Target, the MIP18 family-like domain-containing protein: MEQMQQVNPLLEYLKEVYDPELGVNIVDLGLVYEVQEEPERVSVRMTLTTPGCPLHDTILGAVKWVLQEHTDHKDVDVQLVWEPQWSPDMMSKEAKEMLGYF

Starting nanobody binder, numbered sequentially like the target: QVQLVESGGGLVQAGGSLRLSCAASGITISDYDMGWYRQAPGKERELVAGIEIVLDRTYYADSVKGRFTISRDNAKNTVYLQMNSLKPEDTAVYYCAAAPPGVRRPKYWGQGTQVTVSS

Folding the sequences together gives this model.
């Protein structure tokens, strides 16, 4: 996927959420598949690097809180999905360099 | 109601020491990444020291590394900043802050305590 969303402020807000073990924000990790503001809610479709991640609740809670703070929507729907399966190729160039995936 | 209340600031001579305390209520500090920020007149607020709960990592700004130590006492729900070998450039208002783990944006801030280091 070479096409980047150019004007989606929700993705910029989500850069405040980091994977605590990797130290890289979830957008640069390629974990956010979709995020959109709807009339009564914000909806997010995202994944994790592994299905059994012990930080699952931490990351999802952080996503919910960050979007609530920036959009004034209390209803944030975070959908955790496993398709497409995440791979390191989904990371930005910057994230690959930080983590040693050249 | 969440409150972070800083104490321990004051006037100290260069080379001296101070210990700041941040008493938290309304949250449990072991559930948050805790940090100390400072803001000198005419400058932007900067992170000075932090504790991340996930990996129990500490962070120090280069300007204070080796001189400042952050710690926490979960039983007292209190975070500390031990400041040794103080310099006039450490003069600032010091703020305690709490961020949810996984977020690089503090959710809660204290009102700050003034530290003034005289030459």
């Amino acid at each position: 996927m070479e096409q980047m969303q150019q004007v989606n402020p929700l993705l910029e807000y989500l850069k405040e959420v980091y994977d605590p073990e990797l130290g890289v924000n979830i957008v640069d990790l390629g974990l956010v598949y979709e995020v959109q503001e709807e009339p009564e809610r914000v909806s997010v479709r995202m994944t994790l690097t592994t299905p059994g991640c012990p930080l699952h609740d931490t990351i999802l809670g952080a996503v919910k809180w960050v979007l609530q703070e920036h959009t004034d929507h209390k209803d944030v729907d975070v959908q955790l999905v496993w398709e497409p399966q995440w791979s390191p190729d989904m990371m930005s160039k910057e994230a690959k360099e930080m983590l040693g995936y050249f | 109601q969440v409150q972070l209340v800083e104490s321990g600031g004051g006037l100290v001579q260069a080379g001296g020491s101070l210990r700041l305390s941040c008493a938290a209520s309304g949250i449990t500090i072991s559930d948050y990444d805790m940090g100390w920020y400072r803001q000198a007149p005419g400058k932007e607020r900067e992170l000075v020291a932090g504790i991340e709960i996930v990996l129990d990592r500490t962070y120090y700004a280069d300007s204070v590394k080796g001189r400042f130590t952050i710690s926490r006492d979960n039983a007292k729900n209190t975070v500390y900043l031990q400041m040794n070998s103080l310099k006039p450039e450490d003069t600032a208002v010091y703020y305690c802050a709490a961020a949810p783990p996984g977020v690089r944006r503090p959710k809660y801030w204290g009102q700050g305590t003034q530290v003034t280091v005289s030459s």

All structures and binding effects here are computed predictions, with no experimental measurements behind them.

## Variant 1: P106I

Problem: The binder's CDR3 residue Pro106 only grazes target Trp65. Is predicted binding preserved in the P106I variant?

Solution: Preserved and improved, making this the incumbent, the best design so far and the base for further substitutions. Ile106 also only grazes Trp65, but binder Glu52 gains a hydrogen bond to target Tyr18. The benefit may be indirect, through freeing the loop from proline's constraint.

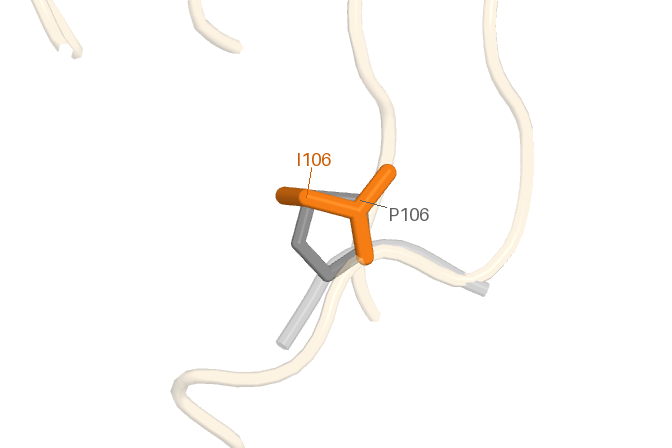
P106I, with the old side chain gray and the new one orange; target residues, blue in close-ups, are too distant to appear here. Each close-up shows one of several predicted models, with close polar atoms joined by dashes; the text counts only contacts that most of the models share.

## Variant 2: R104G

Problem: CDR3's Arg104 lies against target Tyr18, hydrogen-bonds to the Gly23 backbone, and pairs backbone to backbone with Glu16. Would the binder be expected to bind better or worse after R104G?

Solution: Worse, so the incumbent stays. Gly104 keeps only the backbone bond, and hydrogen bonds from binder Glu52, Arg57 and Arg105 also disappear. Arginine's side chain probably helps seat the loop.

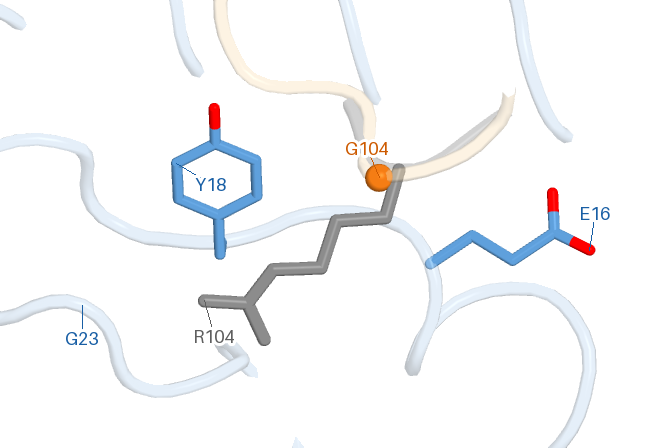
R104G beside target Glu16, Tyr18 and Gly23.

## Variant 3: P100F

Problem: CDR3's Pro100 rests on Trp65 in a target helix. Up, down or flat: how does P100F affect predicted binding?

Solution: Flat, and the substitution is not kept. Phe100 reaches target Ala62 as well as Trp65, while binder Val54 trades target Pro20 and Leu55 for Thr58. The gains and losses may cancel.

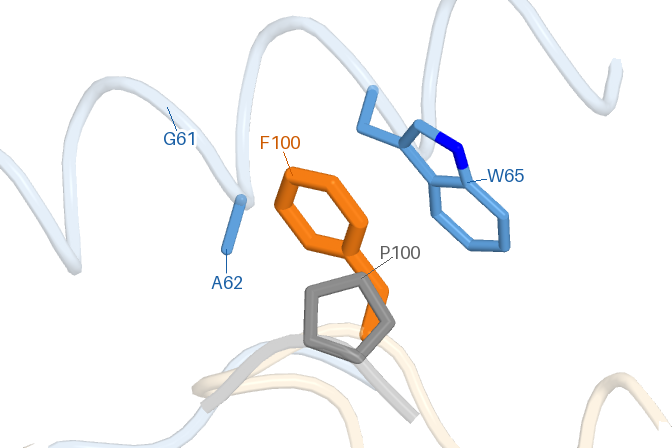
P100F beside target Gly61, Ala62 and Trp65.

## Variant 4: G102S+R104Y

Problem: In CDR3, Gly102 bonds backbone to backbone with target Tyr18, while Arg104 engages Glu16, Tyr18 and Gly23. Is the modelled effect of G102S+R104Y on affinity enhancing, neutral or detrimental?

Solution: Neutral, so the incumbent stands. Both residues keep their backbone-to-backbone bonds. Ser102 adds contact with target Pro20, and Tyr104 lies against Glu16 and Tyr18 but loses the Gly23 bond. Intact backbone pairing may explain the tolerance.

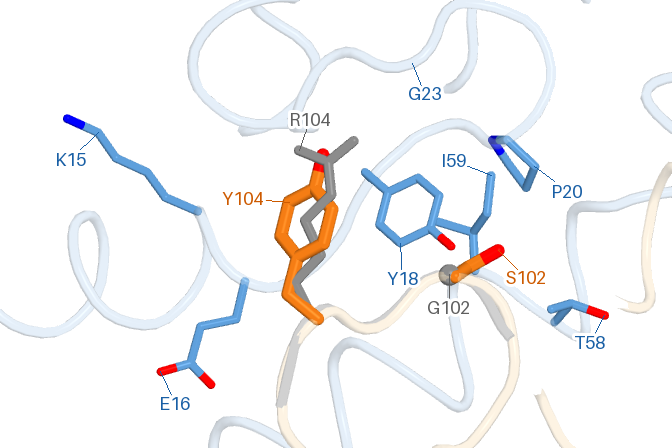
G102S+R104Y with target residues including Glu16, Tyr18, Pro20 and Gly23.

## Variant 5: E52I+V54S

Problem: In CDR2, Glu52 touches and hydrogen-bonds to target Tyr18, and Val54 sits against target Pro20 and Leu55. Determine whether predicted binding rises after E52I+V54S.

Solution: Yes, it rises, and both substitutions enter the incumbent. Ile52 only brushes Tyr18 and Pro20, and Ser54 meets target Thr58. Binder Leu55 now covers target Pro20 and Leu55, and binder Arg57 swaps its bond to Pro20 for a salt bridge with Glu21. CDR2 seems to settle more favorably despite lost hydrogen bonds to Tyr18, though neither substitution can be credited alone.

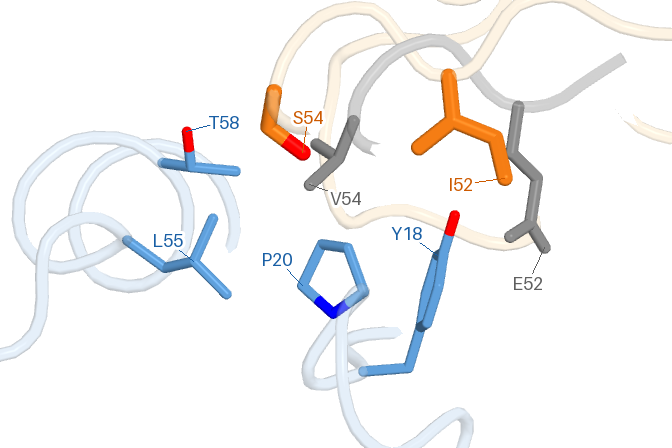
E52I+V54S beside target Tyr18, Pro20, Leu55 and Thr58.

## Variant 6: D33T+V103F

Problem: CDR1's Asp33 skims target Tyr18, and CDR3's Val103 nestles against target Ala62, Trp65 and Val66. Is predicted binding preserved with D33T+V103F?

Solution: No, it is greatly reduced, and the incumbent stays. The complex cannot be modelled reliably. Phenylalanine may be too large for valine's niche, but D33T could also contribute.

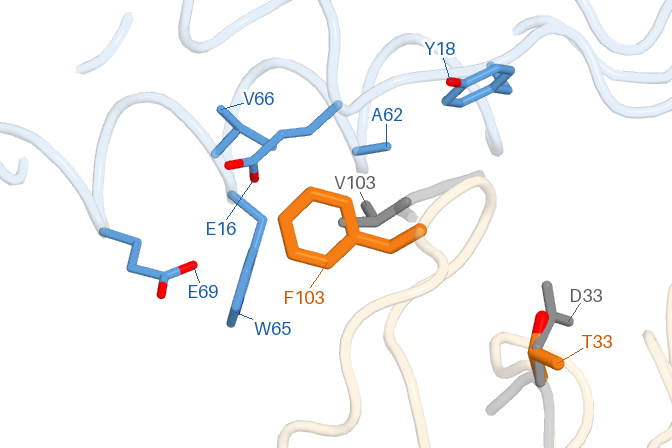
D33T+V103F with target residues including Tyr18, Ala62, Trp65 and Val66.

## Variant 7: R105S+I106P

Problem: CDR3's Arg105 contacts target Glu16 and Trp65, forming a salt bridge to Glu16 and a hydrogen bond to His70. Its neighbor Ile106 has no consistent partner. Should the binder bind better or worse after R105S+I106P, as modelled?

Solution: Better, giving a new incumbent with the original proline restored. Ser105 hydrogen-bonds to Glu16 through both backbone and side chain, Pro106 has no regular contact, and binder Lys107 gains a salt bridge to target Glu69. These bonds may outweigh arginine's, although the substitutions are not tested separately.

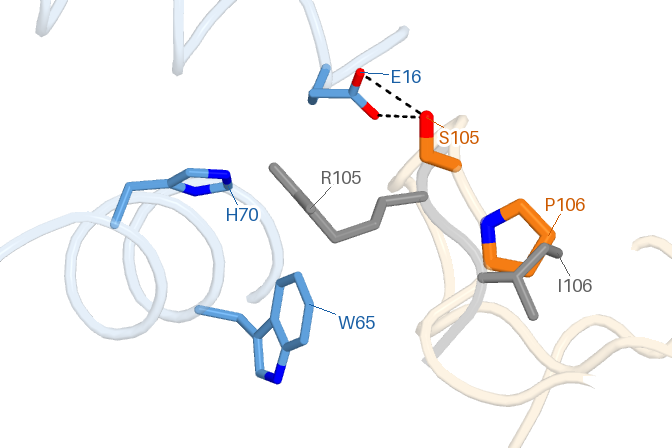
R105S+I106P beside target Glu16, Trp65 and His70.

## Variant 8: P101I

Problem: CDR3's Pro101 lightly touches target Thr58 and Ala62. Does P101I send predicted binding up, down or leave it flat?

Solution: Sharply down, so proline stays. No dependable binding arrangement emerges. Such light contacts hardly explain the loss; proline's rigid ring may instead shape the loop for the backbone bonds that follow it.

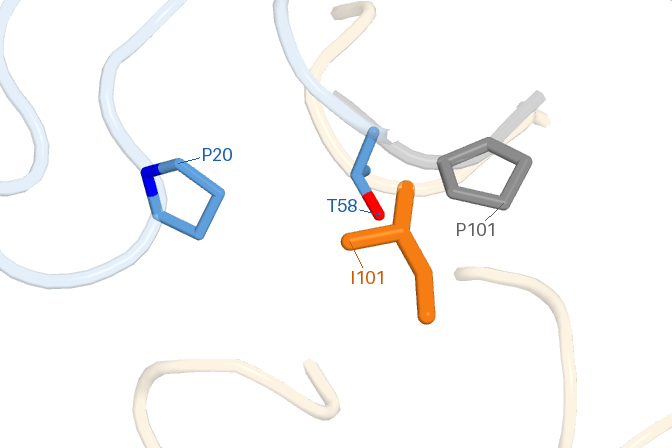
P101I beside target Pro20 and Thr58.

## Variant 9: G102D

Problem: Binder Gly102 shares a backbone hydrogen bond with target Tyr18. Classify the predicted effect of G102D on affinity: enhancing, neutral or detrimental?

Solution: Strongly detrimental, and glycine is retained. The binder's placement becomes uncertain. In the incumbent's arrangement, aspartate would probably bury a charge in the tight space between target Tyr18 and the stretch around Thr58 and Ile59.

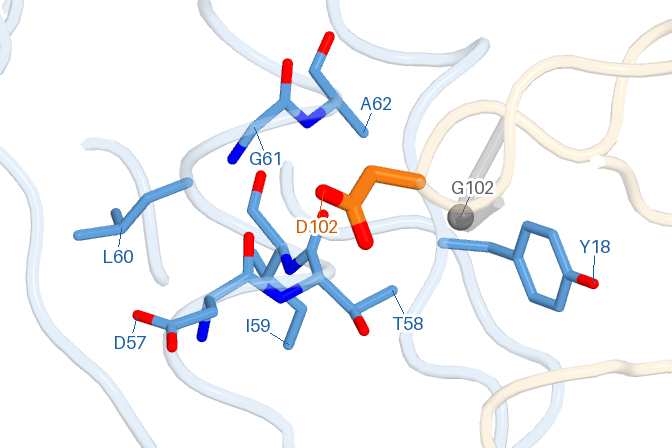
G102D laid onto the incumbent's pose, with target Tyr18 and Asp57 through Ala62.

## Variant 10: R57I+V103T

Problem: CDR2's Arg57 forms a salt bridge with target Glu21, and binder Val103 fits against target Ala62, Trp65 and Val66. Does computed binding rise after R57I+V103T?

Solution: No, it falls steeply, and neither substitution is kept. Ile57 merely brushes target Pro20, and Thr103 keeps Ala62 and Val66 but loses Trp65. Binder Lys107 also loses its bridge to Glu69. Removing the charge pair and putting a hydroxyl on a nonpolar patch could each be costly.

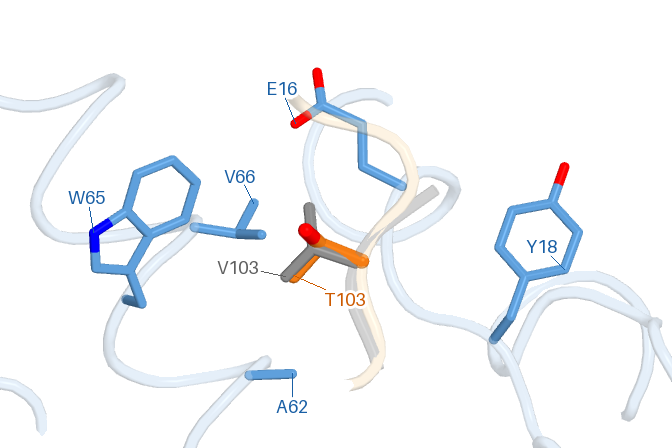
V103T with target residues including Ala62, Trp65 and Val66.

## Variant 11: R104F

Problem: Binder Arg104 lies along target Tyr18 and hydrogen-bonds to the backbones of Glu16 and Gly23. Does the R104F variant preserve predicted binding?

Solution: No, it is much reduced, leaving the incumbent in place. No trustworthy complex is obtained. Tyrosine was tolerated here alongside G102S in an earlier background, so a ring alone is unlikely to be the cause. The site may prefer a polar tip, which arginine and tyrosine share.

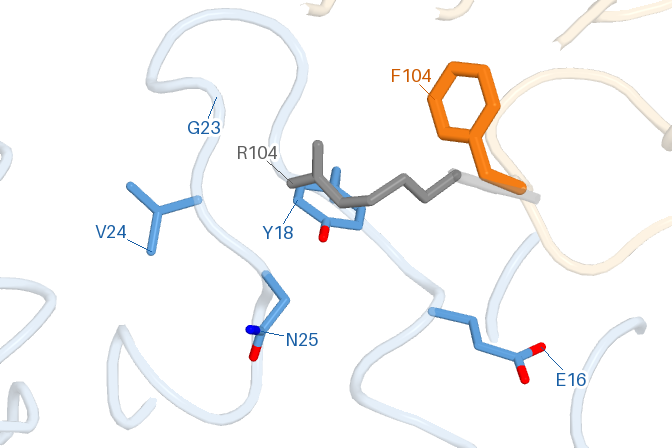
R104F with target residues including Glu16, Tyr18 and Gly23.

## Variant 12: D33F

Problem: CDR1's Asp33 makes only glancing contact with target Tyr18. Is binding expected to be better or worse after D33F?

Solution: Worse, so aspartate stays. Phe33 finds no lasting partner. Binder Ile52 gains contact with target Pro20, but binder Leu55 loses it, and Ser54 leaves target Thr58. The ring may disturb the neighboring CDR2.

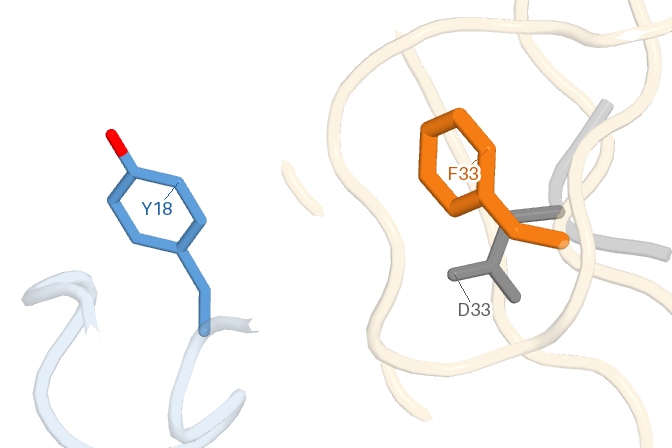
D33F beside target Tyr18.

## Variant 13: S54I+G102F

Problem: Binder Ser54 touches target Thr58, and binder Gly102 pairs with the target's Tyr18 backbone. Up, down or flat: where does modelled binding go with S54I+G102F?

Solution: Far down, and the incumbent holds. Ile54 moves onto target Pro20 and Leu55. Phe102 keeps the backbone bond and presses on those same residues, plus Thr58 and Ile59. Binder Leu55 loses its contact with target Leu55, suggesting that the larger side chains crowd one patch.

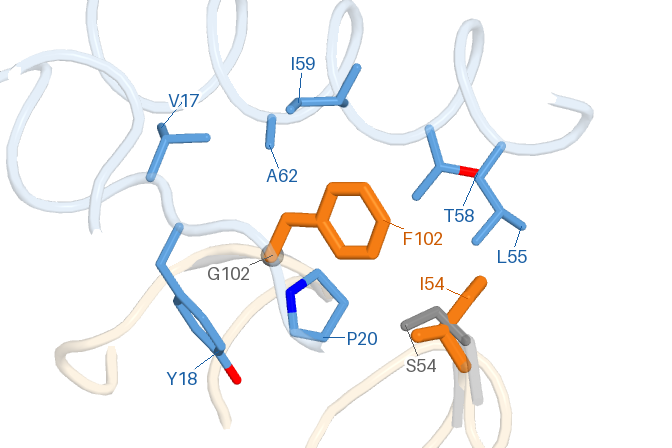
S54I+G102F with target residues including Tyr18, Pro20, Leu55, Thr58 and Ile59.

## Variant 14: S54Y

Problem: CDR2's Ser54 rests against target Thr58. Is S54Y predicted to be enhancing, neutral or detrimental for affinity?

Solution: Strongly detrimental, so serine remains. Tyr54 contacts target Leu55 instead of Thr58, and binder Leu55 picks up target Glu21. The ring probably demands more room than this position offers.

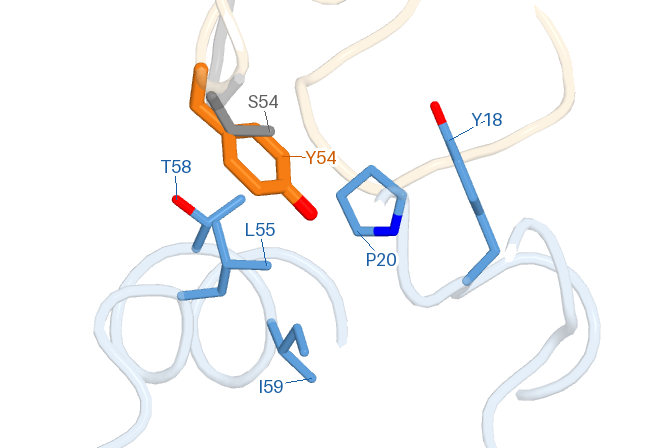
S54Y with target residues including Pro20, Leu55 and Thr58.

## Variant 15: R57G+G102L

Problem: Binder Arg57 pairs with the negative charge of target Glu21, and binder Gly102 bonds to the target's Tyr18 backbone. Determine whether R57G+G102L raises predicted binding.

Solution: No, it falls, and the incumbent is unchanged. Gly57 has no stable contact. Leu102 keeps the backbone bond and touches target Tyr18, Pro20, Thr58 and Ile59, while binder Ser54 loses Thr58. The missing salt bridge, crowding at 102, or both may be responsible.

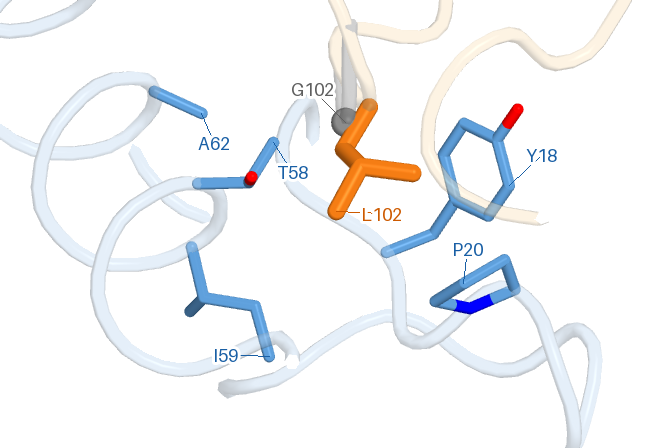
G102L with target residues including Tyr18, Pro20, Thr58 and Ile59.

## Variant 16: P100W

Problem: CDR3's Pro100 lies against target Trp65. Is predicted binding preserved after P100W?

Solution: Preserved and improved, and the variant becomes the incumbent. Trp100 contacts the same Trp65, with no new partners to explain the gain. Its broad double ring may cover that residue more fully than either proline or phenylalanine, which was neutral in an earlier background.

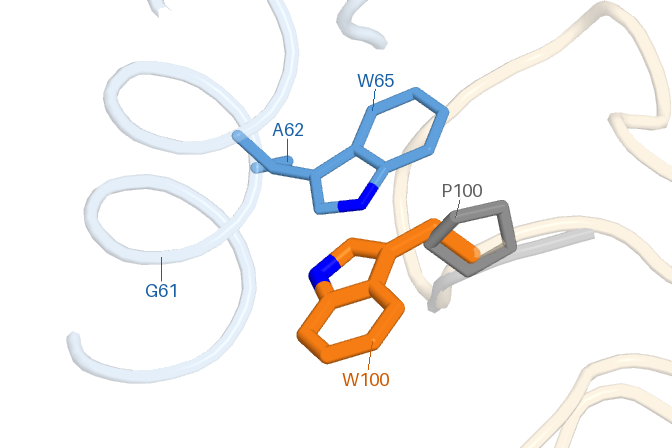
P100W beside target Gly61, Ala62 and Trp65.

## Variant 17: S54L

Problem: Binder Ser54 has target Thr58 as its partner. Would S54L make predicted binding better or worse?

Solution: Much worse, so the incumbent stays. Leu54 keeps Thr58 and adds target Pro20 and Leu55, the patch that binder Leu55 already covers. As with isoleucine and tyrosine, the added bulk probably strains CDR2's fit.

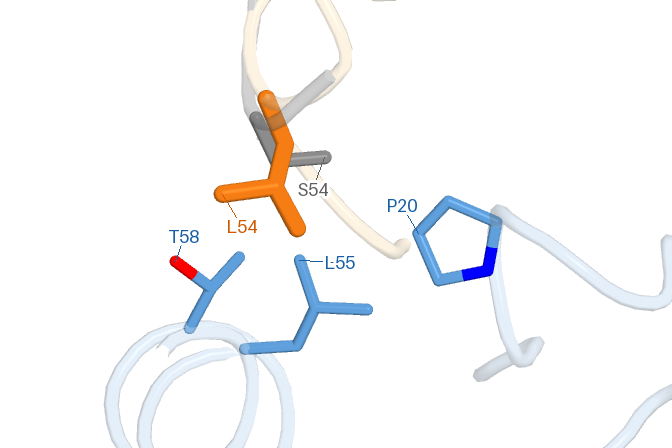
S54L beside target Pro20, Leu55 and Thr58.

## What the predictions favor

The best design overall is variant 16, which carries E52I+V54S+P100W+R105S relative to the start. It is predicted to bind far better than the starting nanobody, with a confidently modelled interface.

Final sequence: QVQLVESGGGLVQAGGSLRLSCAASGITISDYDMGWYRQAPGKERELVAGIIISLDRTYYADSVKGRFTISRDNAKNTVYLQMNSLKPEDTAVYYCAAAWPGVRSPKYWGQGTQVTVSS

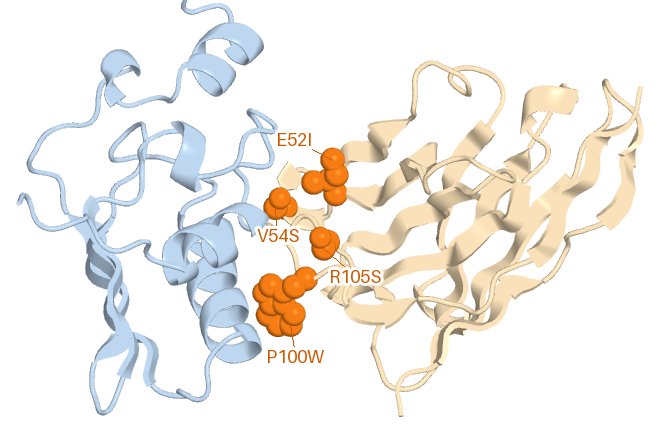
The final complex, with the target pale blue, the binder pale orange and side chains that differ from the start as orange spheres.

The predictions favor a CDR3 that pairs its backbone with target Glu16 and Tyr18, through Arg104 and Gly102. Position 102 suits glycine, with serine tolerated in one paired variant, and 104 appears to need a long side chain with a polar tip. Pro101 probably holds the loop's shape, and a small hydrogen-bonding residue at 105 complements Glu16.

On the target helix, the models favor tryptophan at binder position 100 against Trp65, a compact nonpolar valine at 103 against Ala62, Trp65 and Val66, and lysine at 107 opposite Glu69. In CDR2, they favor a small serine at 54, accompanied by Ile52, with binder Leu55 covering target Pro20 and Leu55 and a positive Arg57 facing Glu21.

The predictions argue against bulk at binder position 54, aspartate at 102, isoleucine at 101, glycine or phenylalanine at 104, and phenylalanine at 33. Large residues at 102 and replacements of Arg57 or Val103 also fare poorly, though only paired substitutions test them. Around target Pro20 and Leu55, extra contact from larger side chains repeatedly accompanies weaker predicted binding.